Minibinder design notes: an ASCH domain-containing protein

The target is an ASCH domain-containing protein from Bacillota.

Target sequence: MRALSLRPDYAWEVLTGEKVFEYRTWPTKHRGDLLICATAKKIEGFISRHAIVVVEVTDCQKLSDGTYAWKLDNIRCIKPFPVKGQQRLFNVDDSLIEYPCEQDIIVIDGEEYVTDQFFDQYYEALVD

Starting binder sequence: MTVEEYFEEVLKEIEKSSPFSHEAIDKTLEKVSEKFTSDEDLKEAMRLYRFNAFNLALIQSKQ

Backbone model:
């Protein structure tokens, strides 16, 4: 899967859906799945050095200042795993990407939630 | 009352008049942080914040 490294705090904002555009000085023709990884920078309260979430790149728009806005959509939560980030776009083996399974999910009033155990095991245990 | 019990109580109260949202979770964290100010309590409040934000993202990804 194509992958991109962000600051740990920005990678979290992509996961939560608060960040829908990634801004770069360079364009991409890549469309489809993008693995968002957190860099090695340690920021309190965030995960570093891991793949965090899978999104979809749906567009790349050139802005008036000459930078590029990459539209991020279709958020899919994963089990974070260690990754050594690289400059620009790089590849990560698809076999490393694991999604929550049925036992990790509970349904409350028709909505799917992850269990406390899943969140503690795969996210909180990794927070700096 | 524990940090977790208060967090859940405040969030439930806000949800009576607002949907489950980033705004509701942010307001909940603000109120919890006003009442519980120790380093240990703030770490627990941040854990609960992250857990709720994660589940909101999961719900939104299924729409």
């Amino acid at each position: 899967m194509r992958a991109l490294s962000l600051r740990p705090d920005y990678a979290w904002e992509v996961l939560t859906g608060e960040k829908v555009f990634e801004y770069r000085t360079w364009p991409t023709k890549h469309r489809g799945d993008l693995l968002i990884c957190a860099t090695a920078k340690k920021i309190e309260g965030f995960i570093s050095r891991h793949a965090i979430v899978v999104v979809e790149v749906t567009d790349c728009q050139k802005l008036s200042d000459g930078t590029y806005a990459w539209k991020l959509d279709n958020i899919r939560c994963i089990k974070p795993f260690p990754v050594k980030g690289q400059q620009r776009l790089f590849n990560v083996d698809d076999s490393l990407i694991e999604y929550p399974c049925e036992q990790d999910i509970i349904v409350i009033d028709g909505e799917e939630y992850v269990t406390d155990q899943f969140f503690d095991q795969y996210y909180e245990a990794l927070v700096d | 009352m524990t940090v977790e019990e208060y967090f859940e109580e405040v969030l439930k109260e806000i949800e009576k008049s607002s949907p489950f949202s980033h705004e509701a979770i942010d307001k909940t964290l603000e109120k919890v942080s006003e009442k519980f100010t120790s380093d240990e309590d703030l770490k627990e409040a941040m854990r609960l914040y992250r857990f709720n934000a994660f589940n909101l993202a999961l719900i939104q990804s299924k729409q």

All structures and binding outcomes here are predictions from computer-built interfaces, not measurements.

Step 1. Summed up in a word, predicted binding for the binder mutations R47K+R50A+F54G is worse. In the starting design, which is the first template, all three sit on helix 3. R47 and R50 form salt bridges to target D120 and E124, and F54 nestles among target L15, C77, V114, F118, F119 and Y123. The variant cannot be placed reliably, plausibly because it gives up both a large hydrophobic anchor and a charge pair. The template stays.

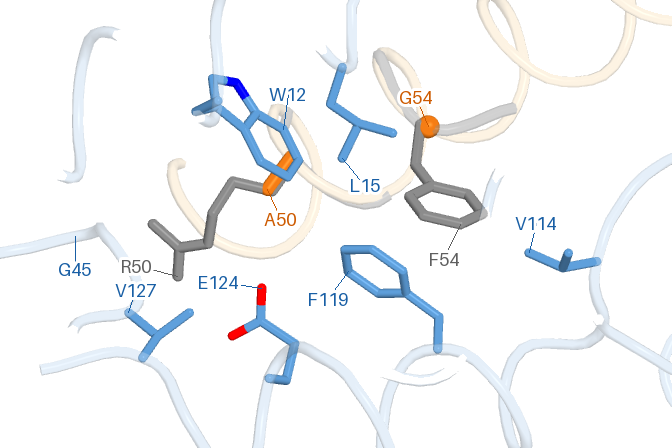
F54G and R50A laid onto the earlier pose near target W12, L15, F119 and E124, with old side chains gray, new ones orange and target residues blue. In every panel, a dashed line is a polar contact in that particular model; the text counts only contacts that most of the models share.

Step 2. The interaction made by the S21T+I59V variant is predicted to keep about the strength of the template. Binder loop position 21 has no lasting contact either way. On helix 3, valine reaches target E111 and Y113 just as isoleucine does, so the extra carbon appears dispensable. Neither mutation is kept.

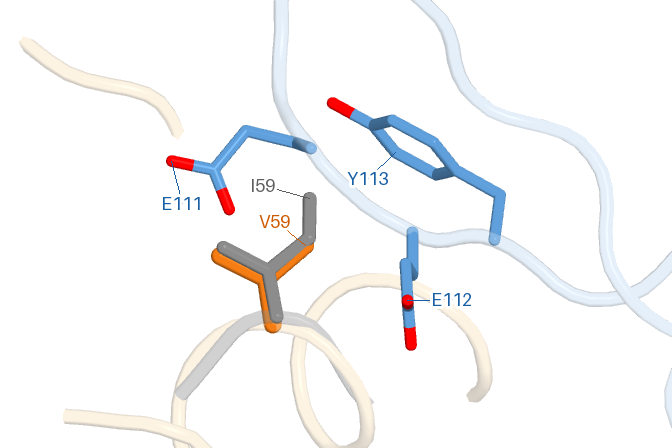
I59V beside target E111, E112 and Y113.

Step 3. Predicted binding after F51M+A53S: improved. On helix 3, F51 lies across target V114, T115, D116 and F119, while M51 keeps only F119. A53 grazes target W12 and T16, and S53 only T16. Binder R50 also loses target F119, and binder N55 its hydrogen bond to the target V114 backbone. Flexible methionine may fit more easily than a rigid ring, but the contacts do not explain the gain. Both mutations enter the template.

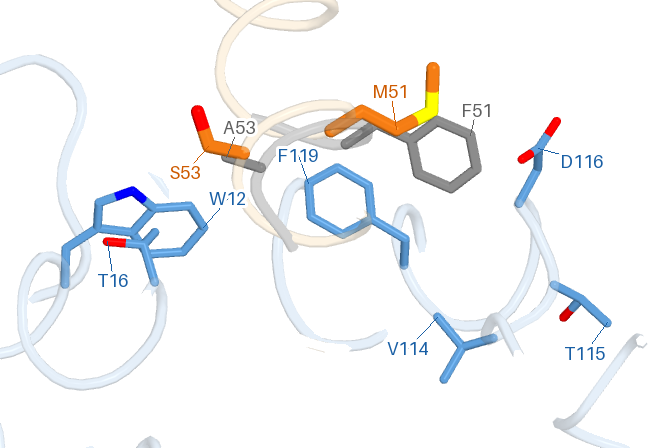
F51M and A53S with target W12, T16, V114, D116 and F119.

Step 4. S17E+L42K+L58F is expected to make the binder more potent than the template. Binder positions 17 (helix 1) and 42 (helix 3) stay clear of the target. L58, on helix 3, touches target C77, Y113 and V114, and the larger phenylalanine adds I105 and E112. Fuller coverage of this largely nonpolar patch is a likely contributor, though the new surface charges could also matter. All three carry forward.

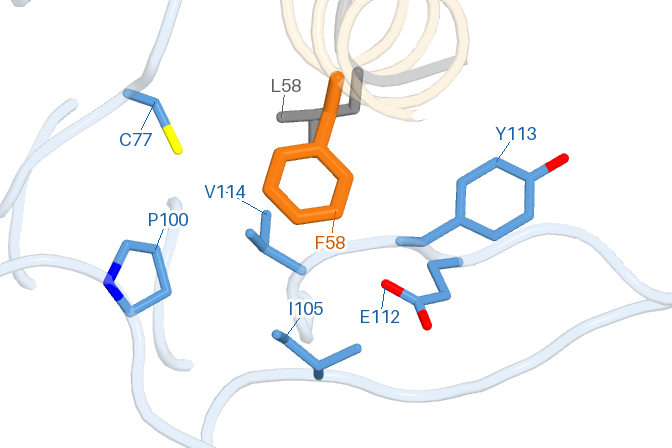
L58F among target C77, I105, E112, Y113 and V114.

Step 5. In brief, the prediction for R50Y+F54E+N55V is far worse, with no dependable placement on the target. In the template, R50 rests against target W12 and V127 and pairs with E124, while N55 leans on target Y113. Tyrosine cannot form that salt bridge, and glutamate at 54 would bring a charge into the hydrophobic site around target L15 and F119. Either could be costly. The template stays.

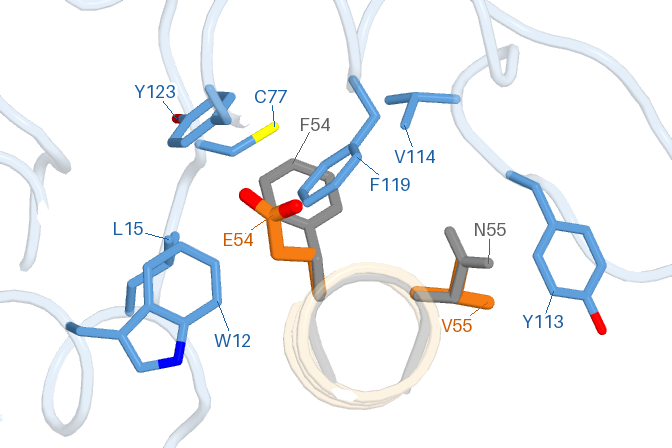
F54E and N55V laid onto the earlier pose near target L15, C77, Y113, V114 and F119.

Step 6. The modelled interaction of the F54N+F58M+I59L+K62Y variant loses a great deal of strength against the template. No trustworthy binding geometry emerges. The mutations remove the rings that cover target L15, C77, V114 and F119, reshape the side chain beside target Y113, and forfeit the salt bridge from binder K62 to target E112. Small, polar asparagine seems a poor substitute at 54, but it is not tested alone. None is kept.

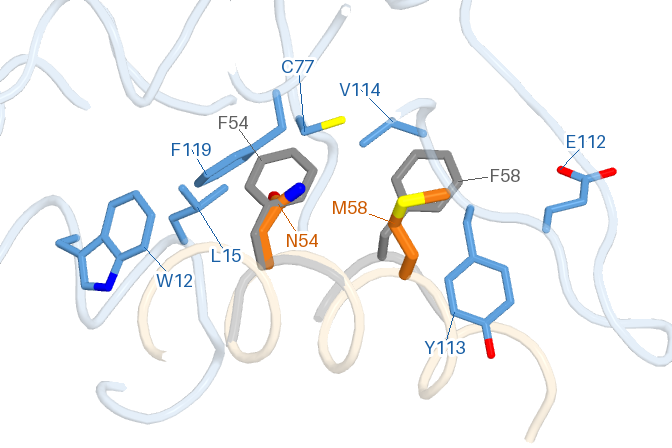
F58M and F54N laid onto the earlier pose near target L15, C77, Y113, V114 and F119.

Step 7. Computed binding after F54L+K62Y: sharply reduced. L54 still meets target L15, V114, F119 and Y123 but no longer reaches C77. Near the end of helix 3, Y62 merely brushes target P100 and E112, where lysine makes a salt bridge. Hydrophobic character alone may not suffice at 54, although the lost charge pair could account for much of the drop. The template stays.

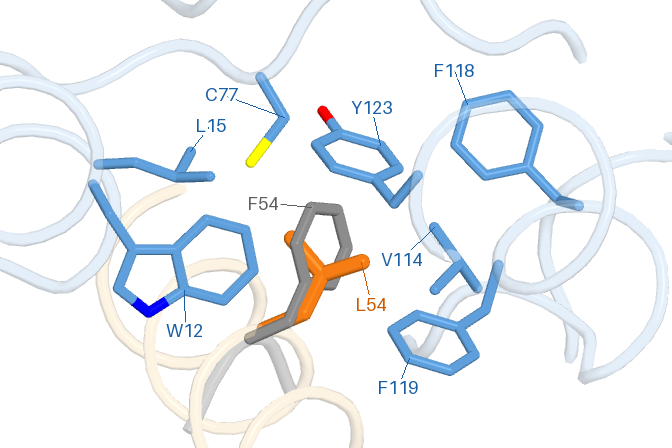
F54L among target L15, C77, V114, F119 and Y123.

Step 8. S53L+Q63M is predicted to leave the binder less potent than the template. L53 only skims target W12 and T16, and the binder's last residue, 63, makes no lasting contact in either form. Meanwhile H22, on binder helix 2, loses its contact with target T16, including the backbone hydrogen bond. The bulkier leucine may nudge that part of the interface apart. Both mutations are dropped.

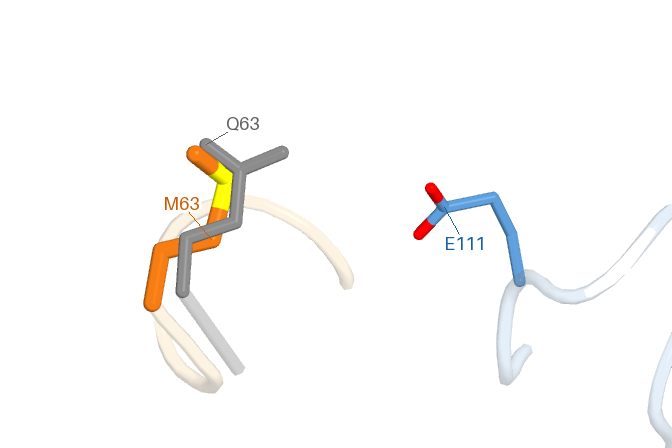
Q63M with target E111.

Step 9. In a word, predicted binding for S18M+I59V is better. Binder position 18, on helix 1, has no persistent target contact before or after, and V59 retains target E111 and Y113, so the contacts offer no explanation. I59V was part of a neutral pair in step 2, which hints at an indirect effect of M18, though the template has changed since. Both mutations are adopted.

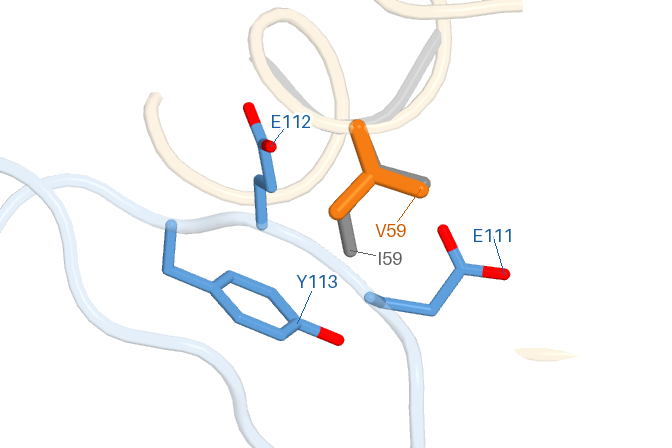
I59V next to target E111, E112 and Y113.

Step 10. The interaction made by the M46K+F58L+Q60L variant is computed to be much weaker than the template's. Helix 3 positions 46 and 60 do not engage the target in either form. L58 holds target Y113 and V114 but gives up C77, I105 and E112. That shrinkage is the visible loss, yet M46K could act through the binder's own fold, so the cause is unresolved. The template stays.

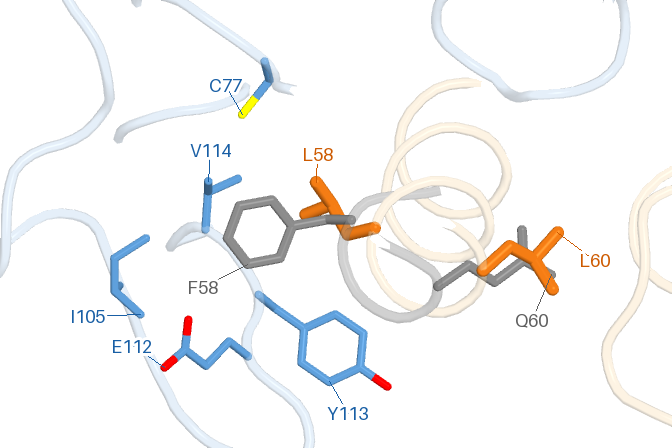
F58L and Q60L with target C77, I105, E112, Y113 and V114.

Step 11. Predicted binding after R47K+R50K+F54Q+N55Q: greatly reduced, with no credible docked arrangement. The lysines preserve positive charge for target D120 and E124, but lack arginine's flat, multiply hydrogen-bonding tip. Glutamine at 54 offers a polar amide to the nonpolar site at target L15 and F119, and Q55 lengthens the side chain beside target Y113. Keeping the charges is apparently not enough when F54 also goes. None is kept.

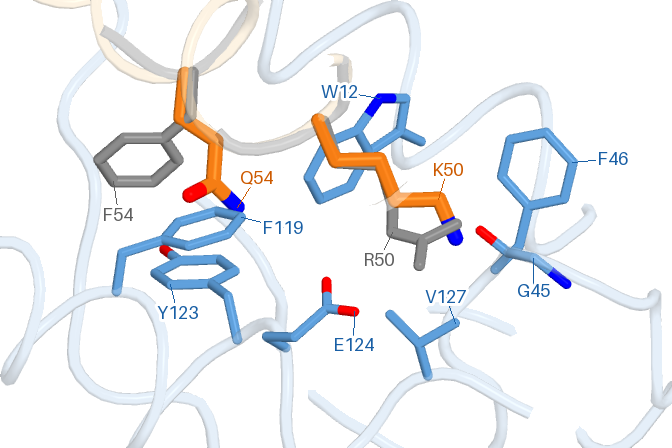
F54Q and R50K laid onto the earlier pose near target W12, F119, Y123 and E124.

Step 12. R50Q+A57S is expected to render the binder less potent than the template. Q50 keeps target W12 and hydrogen-bonds to the target G45 backbone, but loses V127 and the E124 salt bridge. Like alanine, S57 on helix 3 touches target T16, and it adds a hydrogen bond to the L15 backbone. Binder F54 gains target W12, while binder R47 loses its bridge to target D120 and binder M51 a contact with target D116. The new hydrogen bonds seem not to repay the lost charge pairs. The template stays.

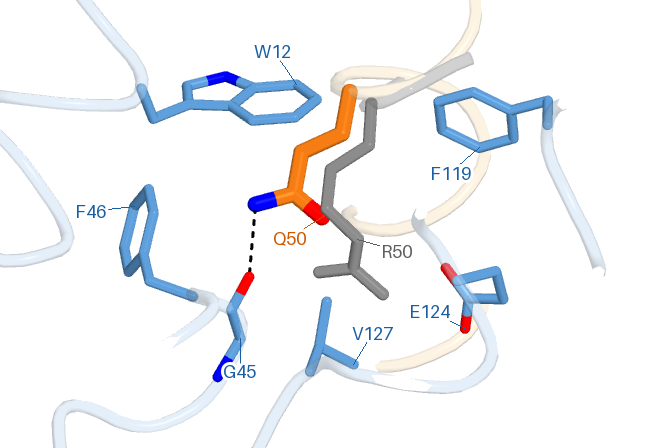
R50Q with target W12, G45, F119, E124 and V127.

Step 13. The short verdict on F58N+V59L is far worse predicted binding. The binder shifts on the target. N58 trades the ring's broad contact around target C77, Y113 and V114 for a hydrogen bond to E111. L59 leaves target E111 and Y113 for L15, I75 and C77, and binder K62 loses its salt bridge to target E112. A nonpolar residue at 58 probably helps hold helix 3 in place. Neither mutation is kept.

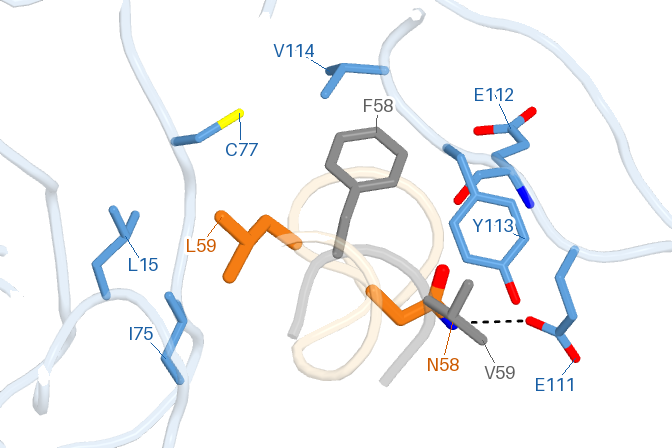
F58N and V59L with target L15, I75, C77, E111 and Y113.

Step 14. The modelled interaction of the R50P+V59L+S61R variant falls far below the template's in strength. Its position on the target is uncertain. Proline removes the arginine that meets target W12, V127 and E124, and tends to disrupt a helix. L59 alters the contact with target Y113, and R61 puts a long, charged side chain where serine just grazes target I75. Any of these might contribute. The template stays.

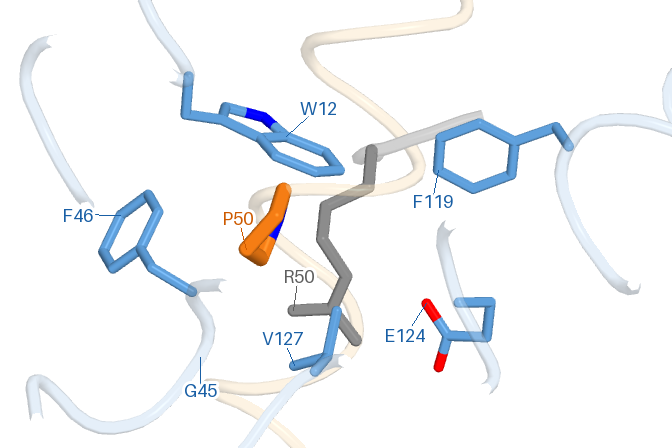
R50P with target W12, F119, E124 and V127.

Step 15. Predicted binding after P19G+A57G+F58L+Q60L: improved. Binder loop position 19 stays off the target. A57 rests against target T16, whereas G57 forms a backbone-to-backbone hydrogen bond with it. L58 keeps only target C77 and Y113, but L60 now reaches target G17, and binder S61 settles against target I75 and hydrogen-bonds to its backbone. F58L+Q60L fared badly alongside M46K in step 10, so context matters. Removing the methyl at 57 may let the helix sit closer, where leucine suffices at 58. All four enter the template.

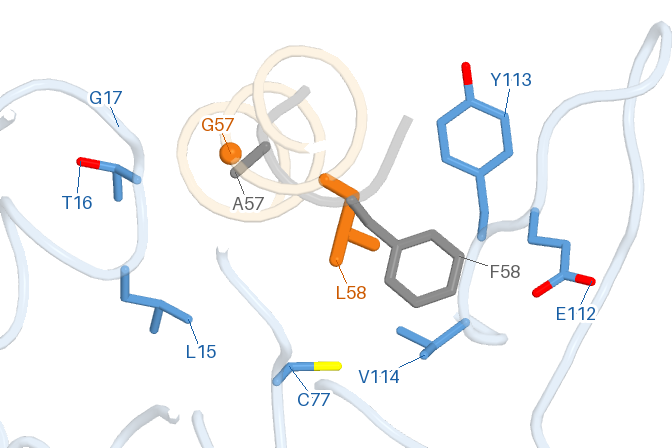
F58L and A57G with target L15, T16, G17, C77 and Y113.

Step 16. H22D+S61A is predicted to make the binder far less potent than the template. H22 touches target T16 and E18 and hydrogen-bonds to the T16 backbone. D22 loses T16 and sets a negative charge beside the like-charged E18. A61 still touches target I75 but has no hydroxyl to bond with its backbone. Lost hydrogen bonds and charge repulsion probably combine. Both mutations are dropped.

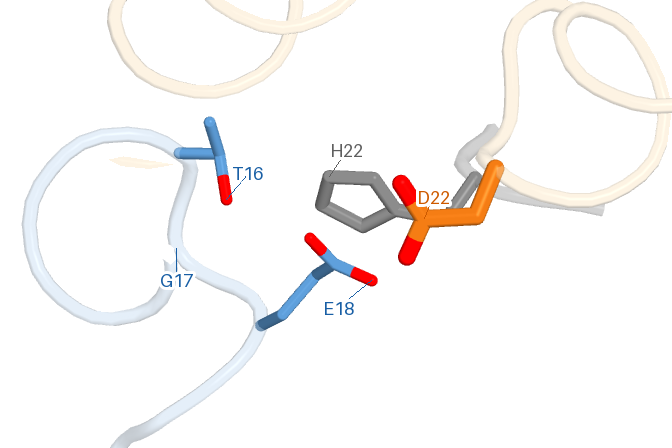
H22D beside target T16, G17 and E18.

The best design is the one from step 15, with a confidently modelled interface and much better predicted binding than the start. It carries S17E+S18M+P19G+L42K+F51M+A53S+A57G+I59V+Q60L, with position 58 back at its original leucine.

Final binder sequence: MTVEEYFEEVLKEIEKEMGFSHEAIDKTLEKVSEKFTSDEDKKEAMRLYRMNSFNLGLVLSKQ

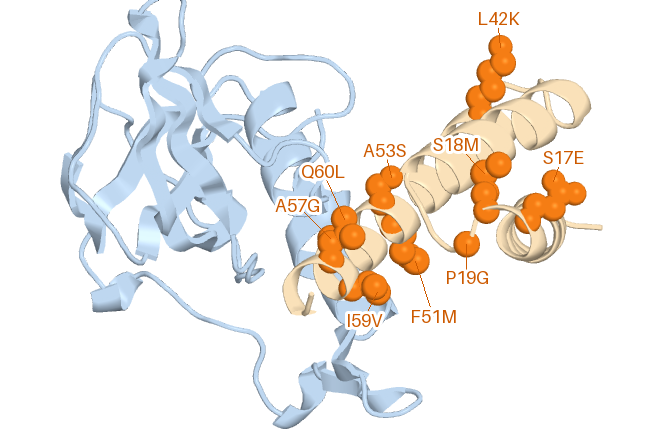
The final complex, with the target pale blue, the binder pale orange and side chains that differ from the start as orange spheres.

Most mutations came in groups, so single-position preferences are inferences. The predictions favor a binder that lays helix 3 along the target, with phenylalanine at 54 filling the site formed by target L15, C77, V114, F119 and Y123. They favor arginines at binder 47 and 50, opposite target D120 and E124. Every variant that replaces F54 or R50 ranks lower.

Around this core, the models favor nonpolar binder residues: M51 against target D116 and F119, leucine or phenylalanine at 58 (depending on its neighbors) against target C77 and Y113, V59 beside target Y113, and L60 at target G17. Near target T16 they favor small residues, binder S53 and G57. Hydrogen bonds to the target backbone complete the interface, from binder H22 to T16, G57 to T16, S61 to I75 and K62 to E112.

The predictions argue against smaller or polar residues at binder 54, a polar one at 58, extra bulk at 53, giving up the positive charge at 50 or 62, and an acidic side chain facing target E18.